# Designing a minibinder against an Actinocorallia 2'-5' RNA ligase family protein

How does a small helical protein grip a site that mixes oily side chains with histidines, arginines and proline-rich loops? It must cover nonpolar surface while finding partners for the polar groups it takes out of water. That is the problem posed by our target, a 2'-5' RNA ligase family protein from Actinocorallia.

The target sequence: MADEPTPYRTGTTALIVAVPEAEPVVARWRHRYDHAAAAGARAHVTVLFPFLDANRIDATVVSELAQMFARHQKFTARFRRTARRPSILYLPAEPADRFSRLTKDVVARWPDCPPYGGKYPGTVPHLTVAIRRPDLILDQVDRGLTDHLPLTAAITSVDLVAFEGRSWHRHHSFELGRRAW

The starting binder, 64 residues long: SSLSGLSEEEEEEIFEEMKRIQEENFGKDSYAEIYEKFEEYLSANFPSLSEEEIEELIHFYMSI

Predicted starting complex, target first:
């Protein structure tokens, strides 16, 4: 982690769902093995990254996000297992469709911000624990997580975060609407 | 282990160049355009990388 480059530029933003319930389980691994956490991003599921540059986020954009996310109902998420790709260990977020609908609405309104330029195969919503690490490290992290799953989390808001100086900072939190019955 | 068989020096060069590309495109509002520039850079300068490996590198850069 020390001496590894971070790709973040001042003024870069993201929309994320914070998952503080995961912190006791994942924080020590993320701090060591995930450059986003080293840069101050707490445990989360990404809704959209990158979003608009910070200098284009005015009161109108903030109001539109607030109205947009208020149409989504609060829900309970679960993180039941680990999953891997080469060099990455993550926790799939369930139900995936509730997270994906958040992303879909943002992209429909700001189509110039598609996830990964629209070219990366659809990824499941997830919480990254380690990235750019060899299998030996991923195995260690995986073993350290096993007894702490499943995790449940109340999903109540989406955060707008911006990279400033050398860390991520929360600028706004948009509450989801009431749970439906 | 390094991603895609790249050395540590090569990975650092890649991330610095991808950061530079994003900075040059600041304010243009086209994530797809930035992604294409990343693809063009990687394919031109690291021709041994597969399409999947290029996508993985862009994913690492574009993750939070």
């Amino acid at each position: 982690m020390a001496d590894e480059p971070t790709p973040y530029r001042t003024g870069t933003t993201a929309l994320i769902v914070a998952v503080p319930e995961a912190e006791p389980v994942v924080a020590r691994w993320r701090h060591r093995y995930d450059h986003a956490a080293a840069a101050g991003a707490r445990a989360h599921v990404t809704v959209l990254f990158p979003f608009l540059d910070a200098n284009r986020i005015d009161a109108t954009v903030v109001s539109e996000l607030a109205q947009m996310f208020a149409r989504h109902q609060k829900f309970t998420a679960r993180f039941r297992r680990t999953a891997r790709r080469p060099s990455i260990l993550y926790l799939p977020a369930e139900p995936a469709d509730r997270f994906s609908r958040l992303t879909k609405d943002v992209v429909a309104r700001w189509p110039d911000c598609p996830p990964y330029g629209g070219k990366y195969p659809g990824t499941v919503p997830h919480l990254t624990v380690a990235i750019r690490r060899p299998d030996l490290i991923l195995d260690q992290v995986d073993r350290g997580l096993t007894d702490h799953l499943p995790l449940t989390a109340a999903i109540t808001s989406v955060d707008l975060v911006a990279f400033e100086g050398r860390s991520w900072h929360r600028h706004h939190s948009f509450e989801l609407g009431r749970r439906a019955w | 282990s390094s991603l895609s068989g790249l050395s540590e020096e090569e990975e650092e060069e890649i991330f610095e160049e991808m950061k530079r590309i994003q900075e040059e495109n600041f304010g243009k509002d086209s994530y797809a355009e930035i992604y294409e520039k990343f693809e063009e850079y990687l394919s031109a300068n690291f021709p041994s990388l597969s399409e999947e490996e290029i996508e993985e590198l862009i994913h690492f850069y574009m993750s939070i």

However plausible they seem, all structures and binding effects here are computed, not measured. Each trial makes replacements in the baseline, the best binder so far.

1. What is the predicted outcome of H59I, in helix 3 of a starting binder that has no reliable placement on the target? An improvement. The binder now settles into a pose, with I59 just grazing target R85 and I88. Such light contact hardly explains the gain, but H59I enters the baseline.

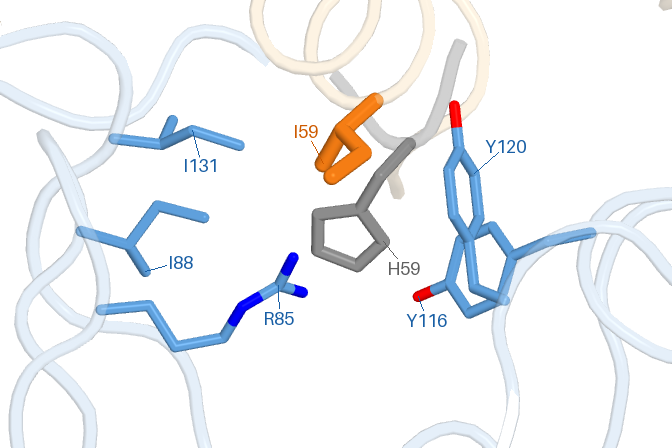
H59I near target R85, I88 and Y116, with the old side chain gray, the new one orange and target residues blue. Only one of the repeated predictions is pictured each time, with dashes for its possible hydrogen bonds; the text goes by what most predictions agree on, which may be fewer bonds.

2. Binder S63, in the C-terminal loop, hydrogen-bonds through its backbone to target Y8. Is the binder predicted to bind better with S63L? No, far worse. It has no dependable pose, suggesting that this position needs a small or polar residue.

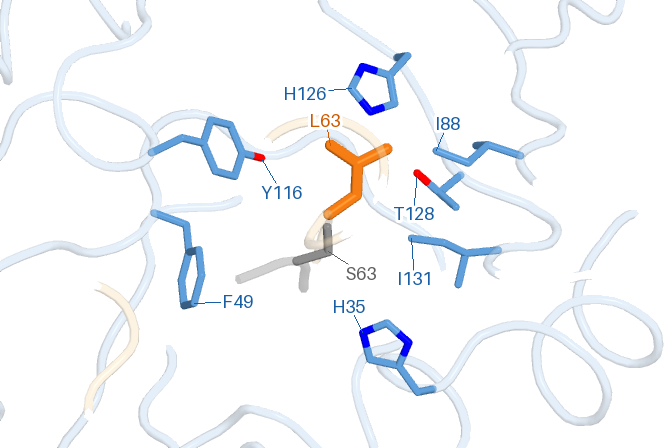
S63L among target H35, F49, H126 and T128.

3. Binder Y31, in helix 2, rests on target P50 and C113 and hydrogen-bonds to the F51 backbone. Does modelled binding survive Y31M together with S63F, at the serine bonded to target Y8? No, it weakens. The placement becomes uncertain. Bulk at 63 may again be the trouble, though Y31M could contribute.

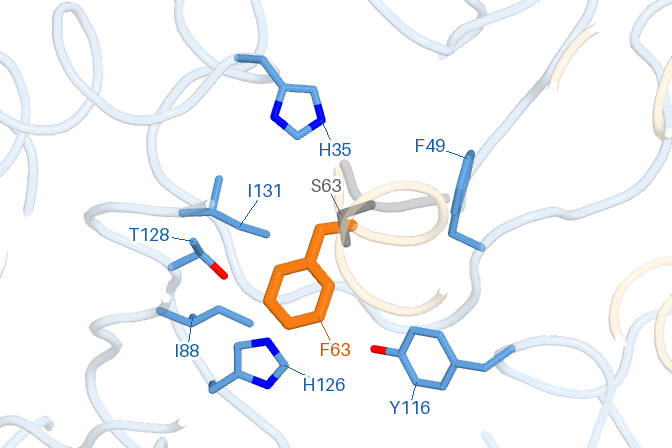
S63F among target H35, F49, H126 and T128.

4. Binder F60, in helix 3, lies against target H35, I131 and R132, while the terminal I64 nestles among target A14, I16, H44, T46, F49 and W168. Their backbones bond to H35 and H44, respectively. Does the F60L, I64R variant retain less predicted affinity than the baseline? Yes, far less. No convincing pose remains. A charge in that largely nonpolar pocket is a likely cause, although F60L is not tested separately.

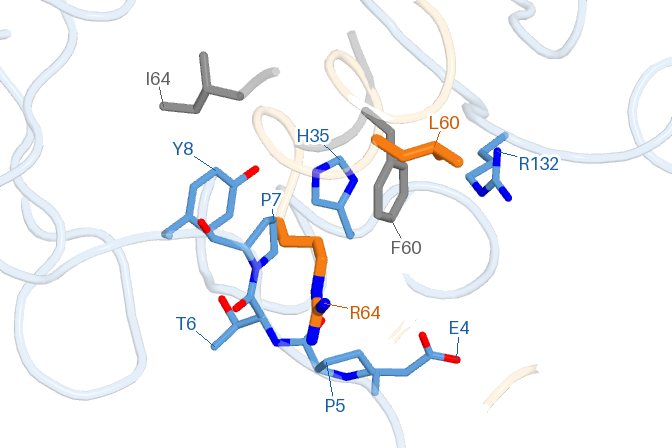
I64R and F60L laid onto the earlier pose, with target P7, Y8, H35 and R132.

5. What does I64F alone, in that same pocket, do to predicted binding? It reduces it. The binder again lacks a settled position, so hydrophobicity seems insufficient: the pocket probably suits a branched side chain better than a broad ring.

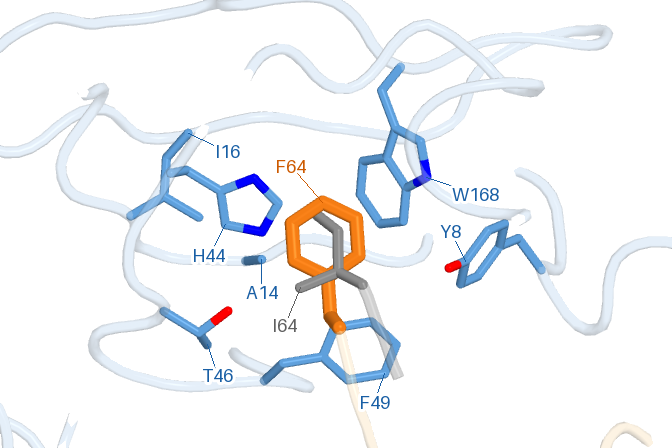
I64F among target A14, I16, H44, T46, F49 and W168.

6. Binder E23, in helix 1, leans on target R9, and binder I59 only brushes target R85 and I88. Should we expect better binding with E23D and I59Y? Yes, better. D23 forms a salt bridge with R9, while Y59 meets target I88, Y116, Y120 and I131. Elsewhere, binder F15 reaches target P7. Charge pairing and broader aromatic packing may both help, and both replacements are kept.

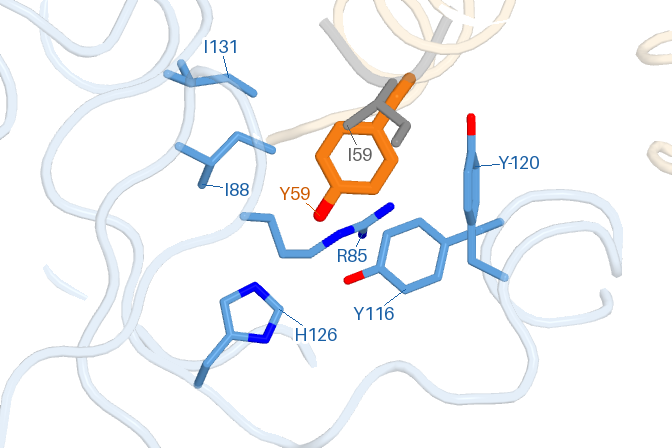
I59Y beside target I88, Y116, Y120 and I131.

7. Binder E56, in helix 3, skims target P86 and S87. Does predicted binding come through E56T intact? No, it weakens. T56 contacts target I88 and binder Y59 gains a hydrogen bond to target H126, but binder L3 leaves target R132, R133 and P134. That loss, or the missing negative charge, may outweigh the gains.

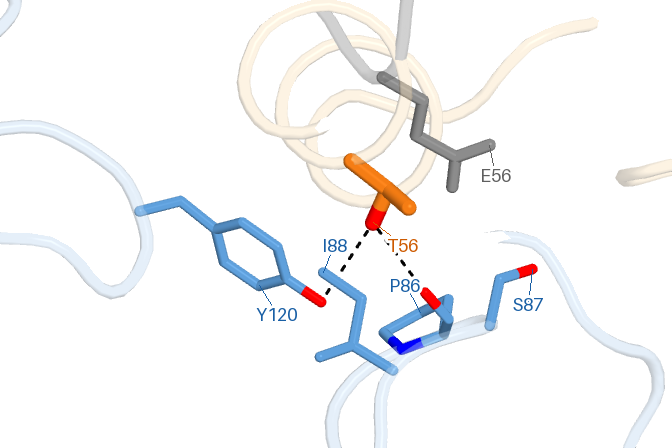
E56T near target P86, S87, I88 and Y120.

8. Does S63P, at the serine whose backbone bonds to target Y8, leave less computed affinity than the baseline? Yes, less. P63 only grazes target Y8 and A36, and the pose shifts, bringing binder F60 onto target R85, I88 and Y90 while binder L3 loses its patch. Proline probably distorts the loop's bonding geometry.

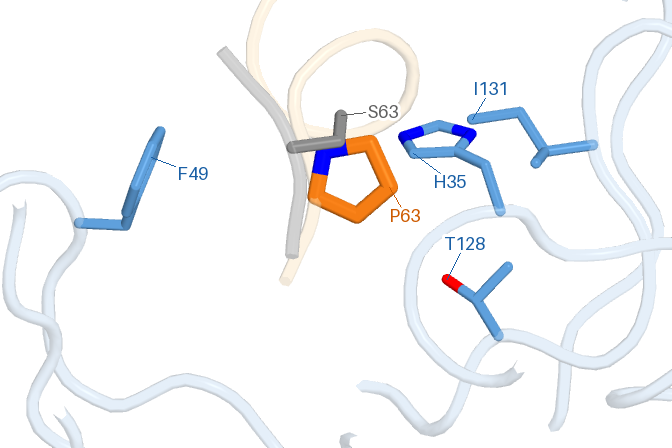
S63P near target H35, F49, T128 and I131.

9. Binder L3, in the N-terminal loop, sits against target R132, R133 and P134. What is the predicted outcome of L3F? A large reduction. The binder cannot be placed with confidence, perhaps because a rigid ring fits this patch less readily than leucine.

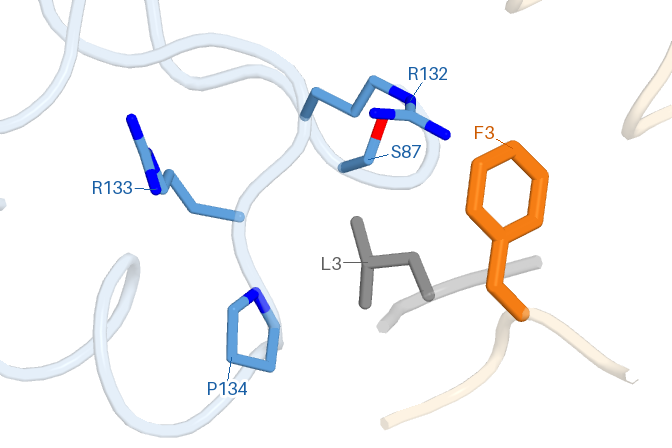
L3F laid onto the earlier pose, beside target R132, R133 and P134.

10. In helix 3, the backbone of binder E55 bonds to target Y120, and binder Y61 touches target P7. Is modelled binding better with E55N and Y61P, plus L3F at the patch just described? No, far worse. Again no clear pose emerges. L3F alone could account for this, and proline may also disrupt the helix.

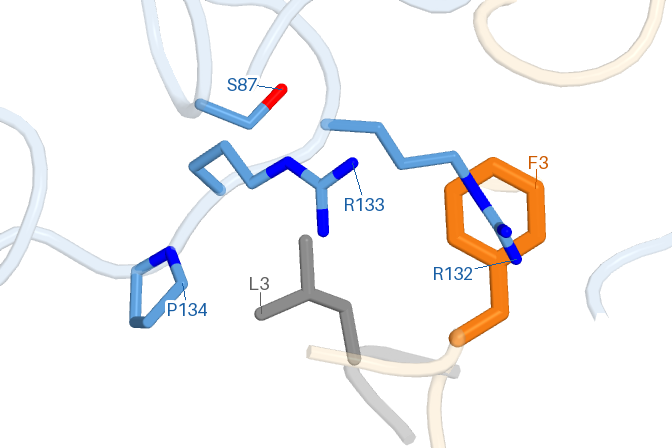
L3F from the combined variant, laid onto the earlier pose near target R132, R133 and P134.

11. Binder E11, in helix 1, forms a salt bridge with target R132. Binder Y31 contacts target P50, F51, D112 and C113, and binder F60 meets target P7, H35, I131 and R132. Does predicted binding survive E11R, Y31F and F60N? Yes, and it improves. The pose shifts. R11 has no steady partner, F31 lies against target F49, P50 and Y116, and N60 touches target I88 and hydrogen-bonds to the backbones of P86 and R132. Binder L3 moves to target P86. An amide suits exposed backbone groups, which may explain the gain, but no replacement can claim it alone. All three are kept.

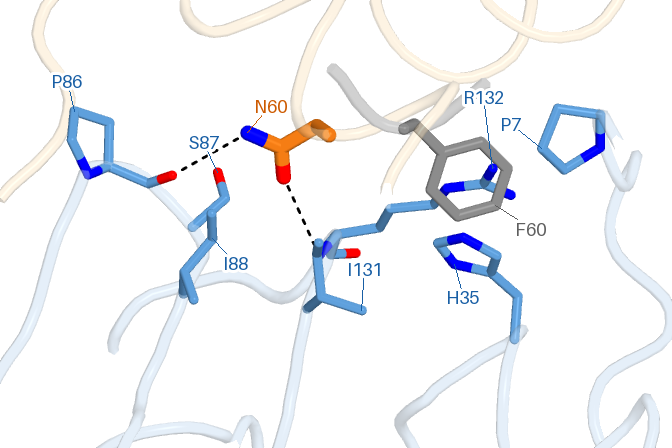
F60N near target H35, P86, I88 and R132.

12. In the binder's loops, S4 has no lasting target contact and F26 rests on target R9. Does the S4E, F26P variant retain less predicted affinity? No, about the same. Binder E4 finds no partner and P26 only brushes R9, so the ring seems dispensable in this setting. The baseline stays.

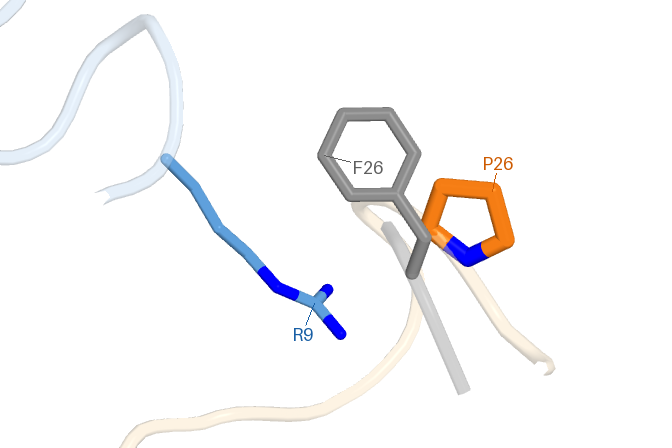
F26P beside target R9.

13. Binder F15, in helix 1, lies on target R132, and the backbone of binder loop residue D29 bonds to target R9. What do F15Y and D29L do to computed binding? They improve it. Y15 keeps R132 and adds target P5. L29 makes no steady contact, but binder Q22 now hydrogen-bonds to R9. Either the wider packing or the rearrangement around R9 could help, and both replacements carry forward.

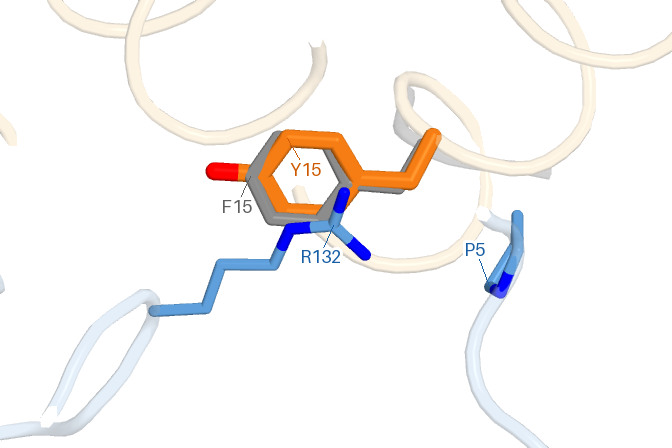
F15Y with target P5 and R132.

14. Binder L3 now touches target P86, and F26 still covers target R9. Is binding expected to be better with L3R and F26P? No, worse. Neither new residue holds the target, and binder Q22 and D23 lose their bonds to R9, despite new packing around binder N60 and S63. Since F26P is tolerated in trial 12, suspicion falls on placing arginine near an arginine-rich surface, though the baseline has also changed.

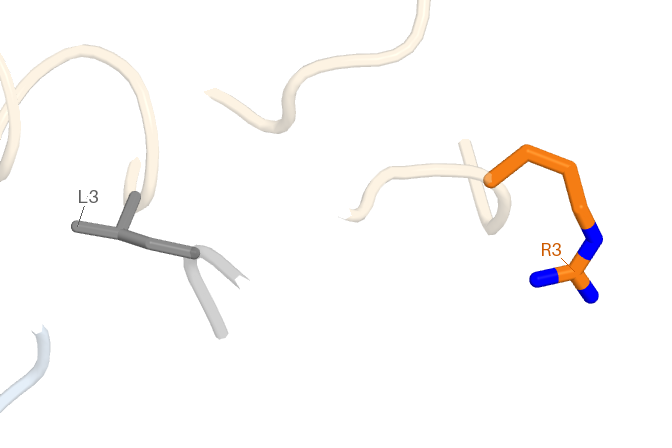
L3R with the old binder laid onto the new pose, and no target residue close enough to draw.

15. Binder F31 contacts target F49, P50 and Y116, while binder E56 pairs with target R85, touches P86 and hydrogen-bonds to Y120. Does modelled binding hold up under F31Y and E56D? Yes, and it improves. The restored Y31 keeps P50 and hydrogen-bonds to target T12. D56 keeps R85 and P86, and binder Y35 moves from target K119 to G117 and G118. The shifted pose apparently gives the Y31 hydroxyl a new use, though the shorter acid may also help. Both join the baseline.

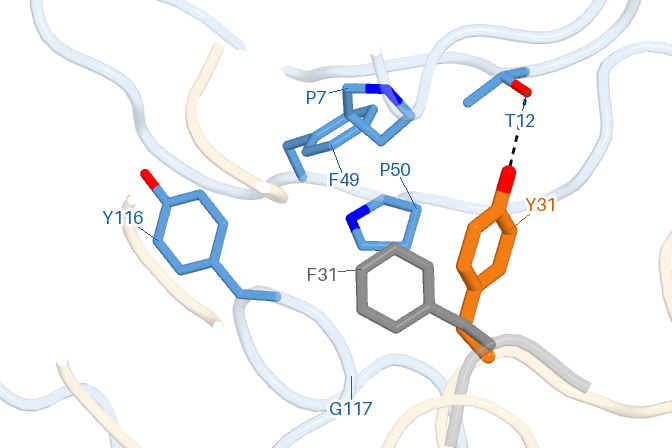
F31Y near target T12, F49, P50 and Y116.

16. Binder M18 in helix 1, K28 in a loop and E53 in helix 3 have no persistent target contacts. Does the M18Y, K28H, E53D variant retain less predicted affinity? Yes, far less. Y18 grazes target P7, and the other two remain unengaged. Despite gains elsewhere, binder E16 loses target P5, and binder Q22 loses target P7 and its bond to R9. Helix 1 may be displaced, but the contacts do not reveal which replacement is responsible.

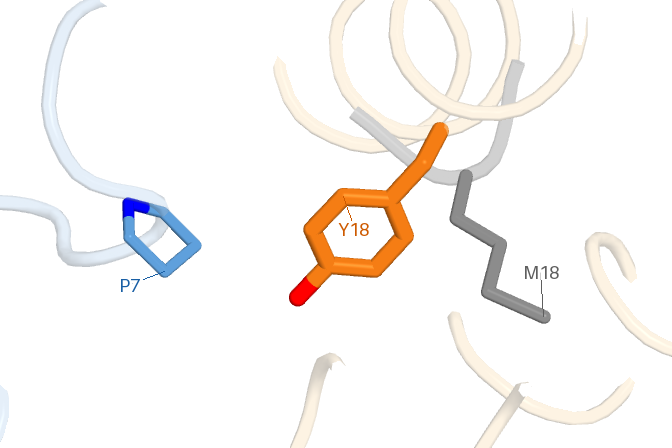
M18Y beside target P7.

The best design is the one from trial 15, predicted to bind far better than the start. It carries E11R, F15Y, E23D, D29L, E56D, H59Y and F60N, with position 31 back to tyrosine.

Its sequence: SSLSGLSEEEREEIYEEMKRIQDENFGKLSYAEIYEKFEEYLSANFPSLSEEEIEDLIYNYMSI

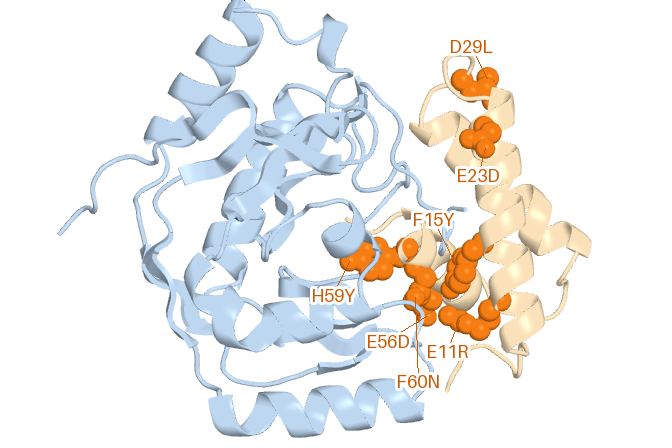
The final complex, with the target pale blue, the binder pale orange and side chains that differ from the start as orange spheres.

So what does this target want? The predictions favor an interface built around the binder's C-terminal end. A branched I64 fits against target Y8, T46, F49 and W168, next to a small S63 whose backbone bonds to target Y8 and H35. An aromatic Y59 covers target I88 and Y116 and bonds to H126, while the amide of binder N60 engages the target backbone.

Around this core, they favor acids facing arginines: binder D23 with target R9, and binder E52 and D56 with target R85. Binder Y15 and Y31 lay their rings on target R132 and P50, respectively, and binder Q22 bonds to target P7 and R9. Most of the retained replacements arrive in groups, so their individual worth is uncertain.

The predictions argue against large nonpolar residues or proline at binder position 63, a ring or probably a charge at 64, threonine at 56, and phenylalanine or perhaps arginine at 3. They also favor caution at positions that touch nothing, since replacements there can still unsettle the modelled interface.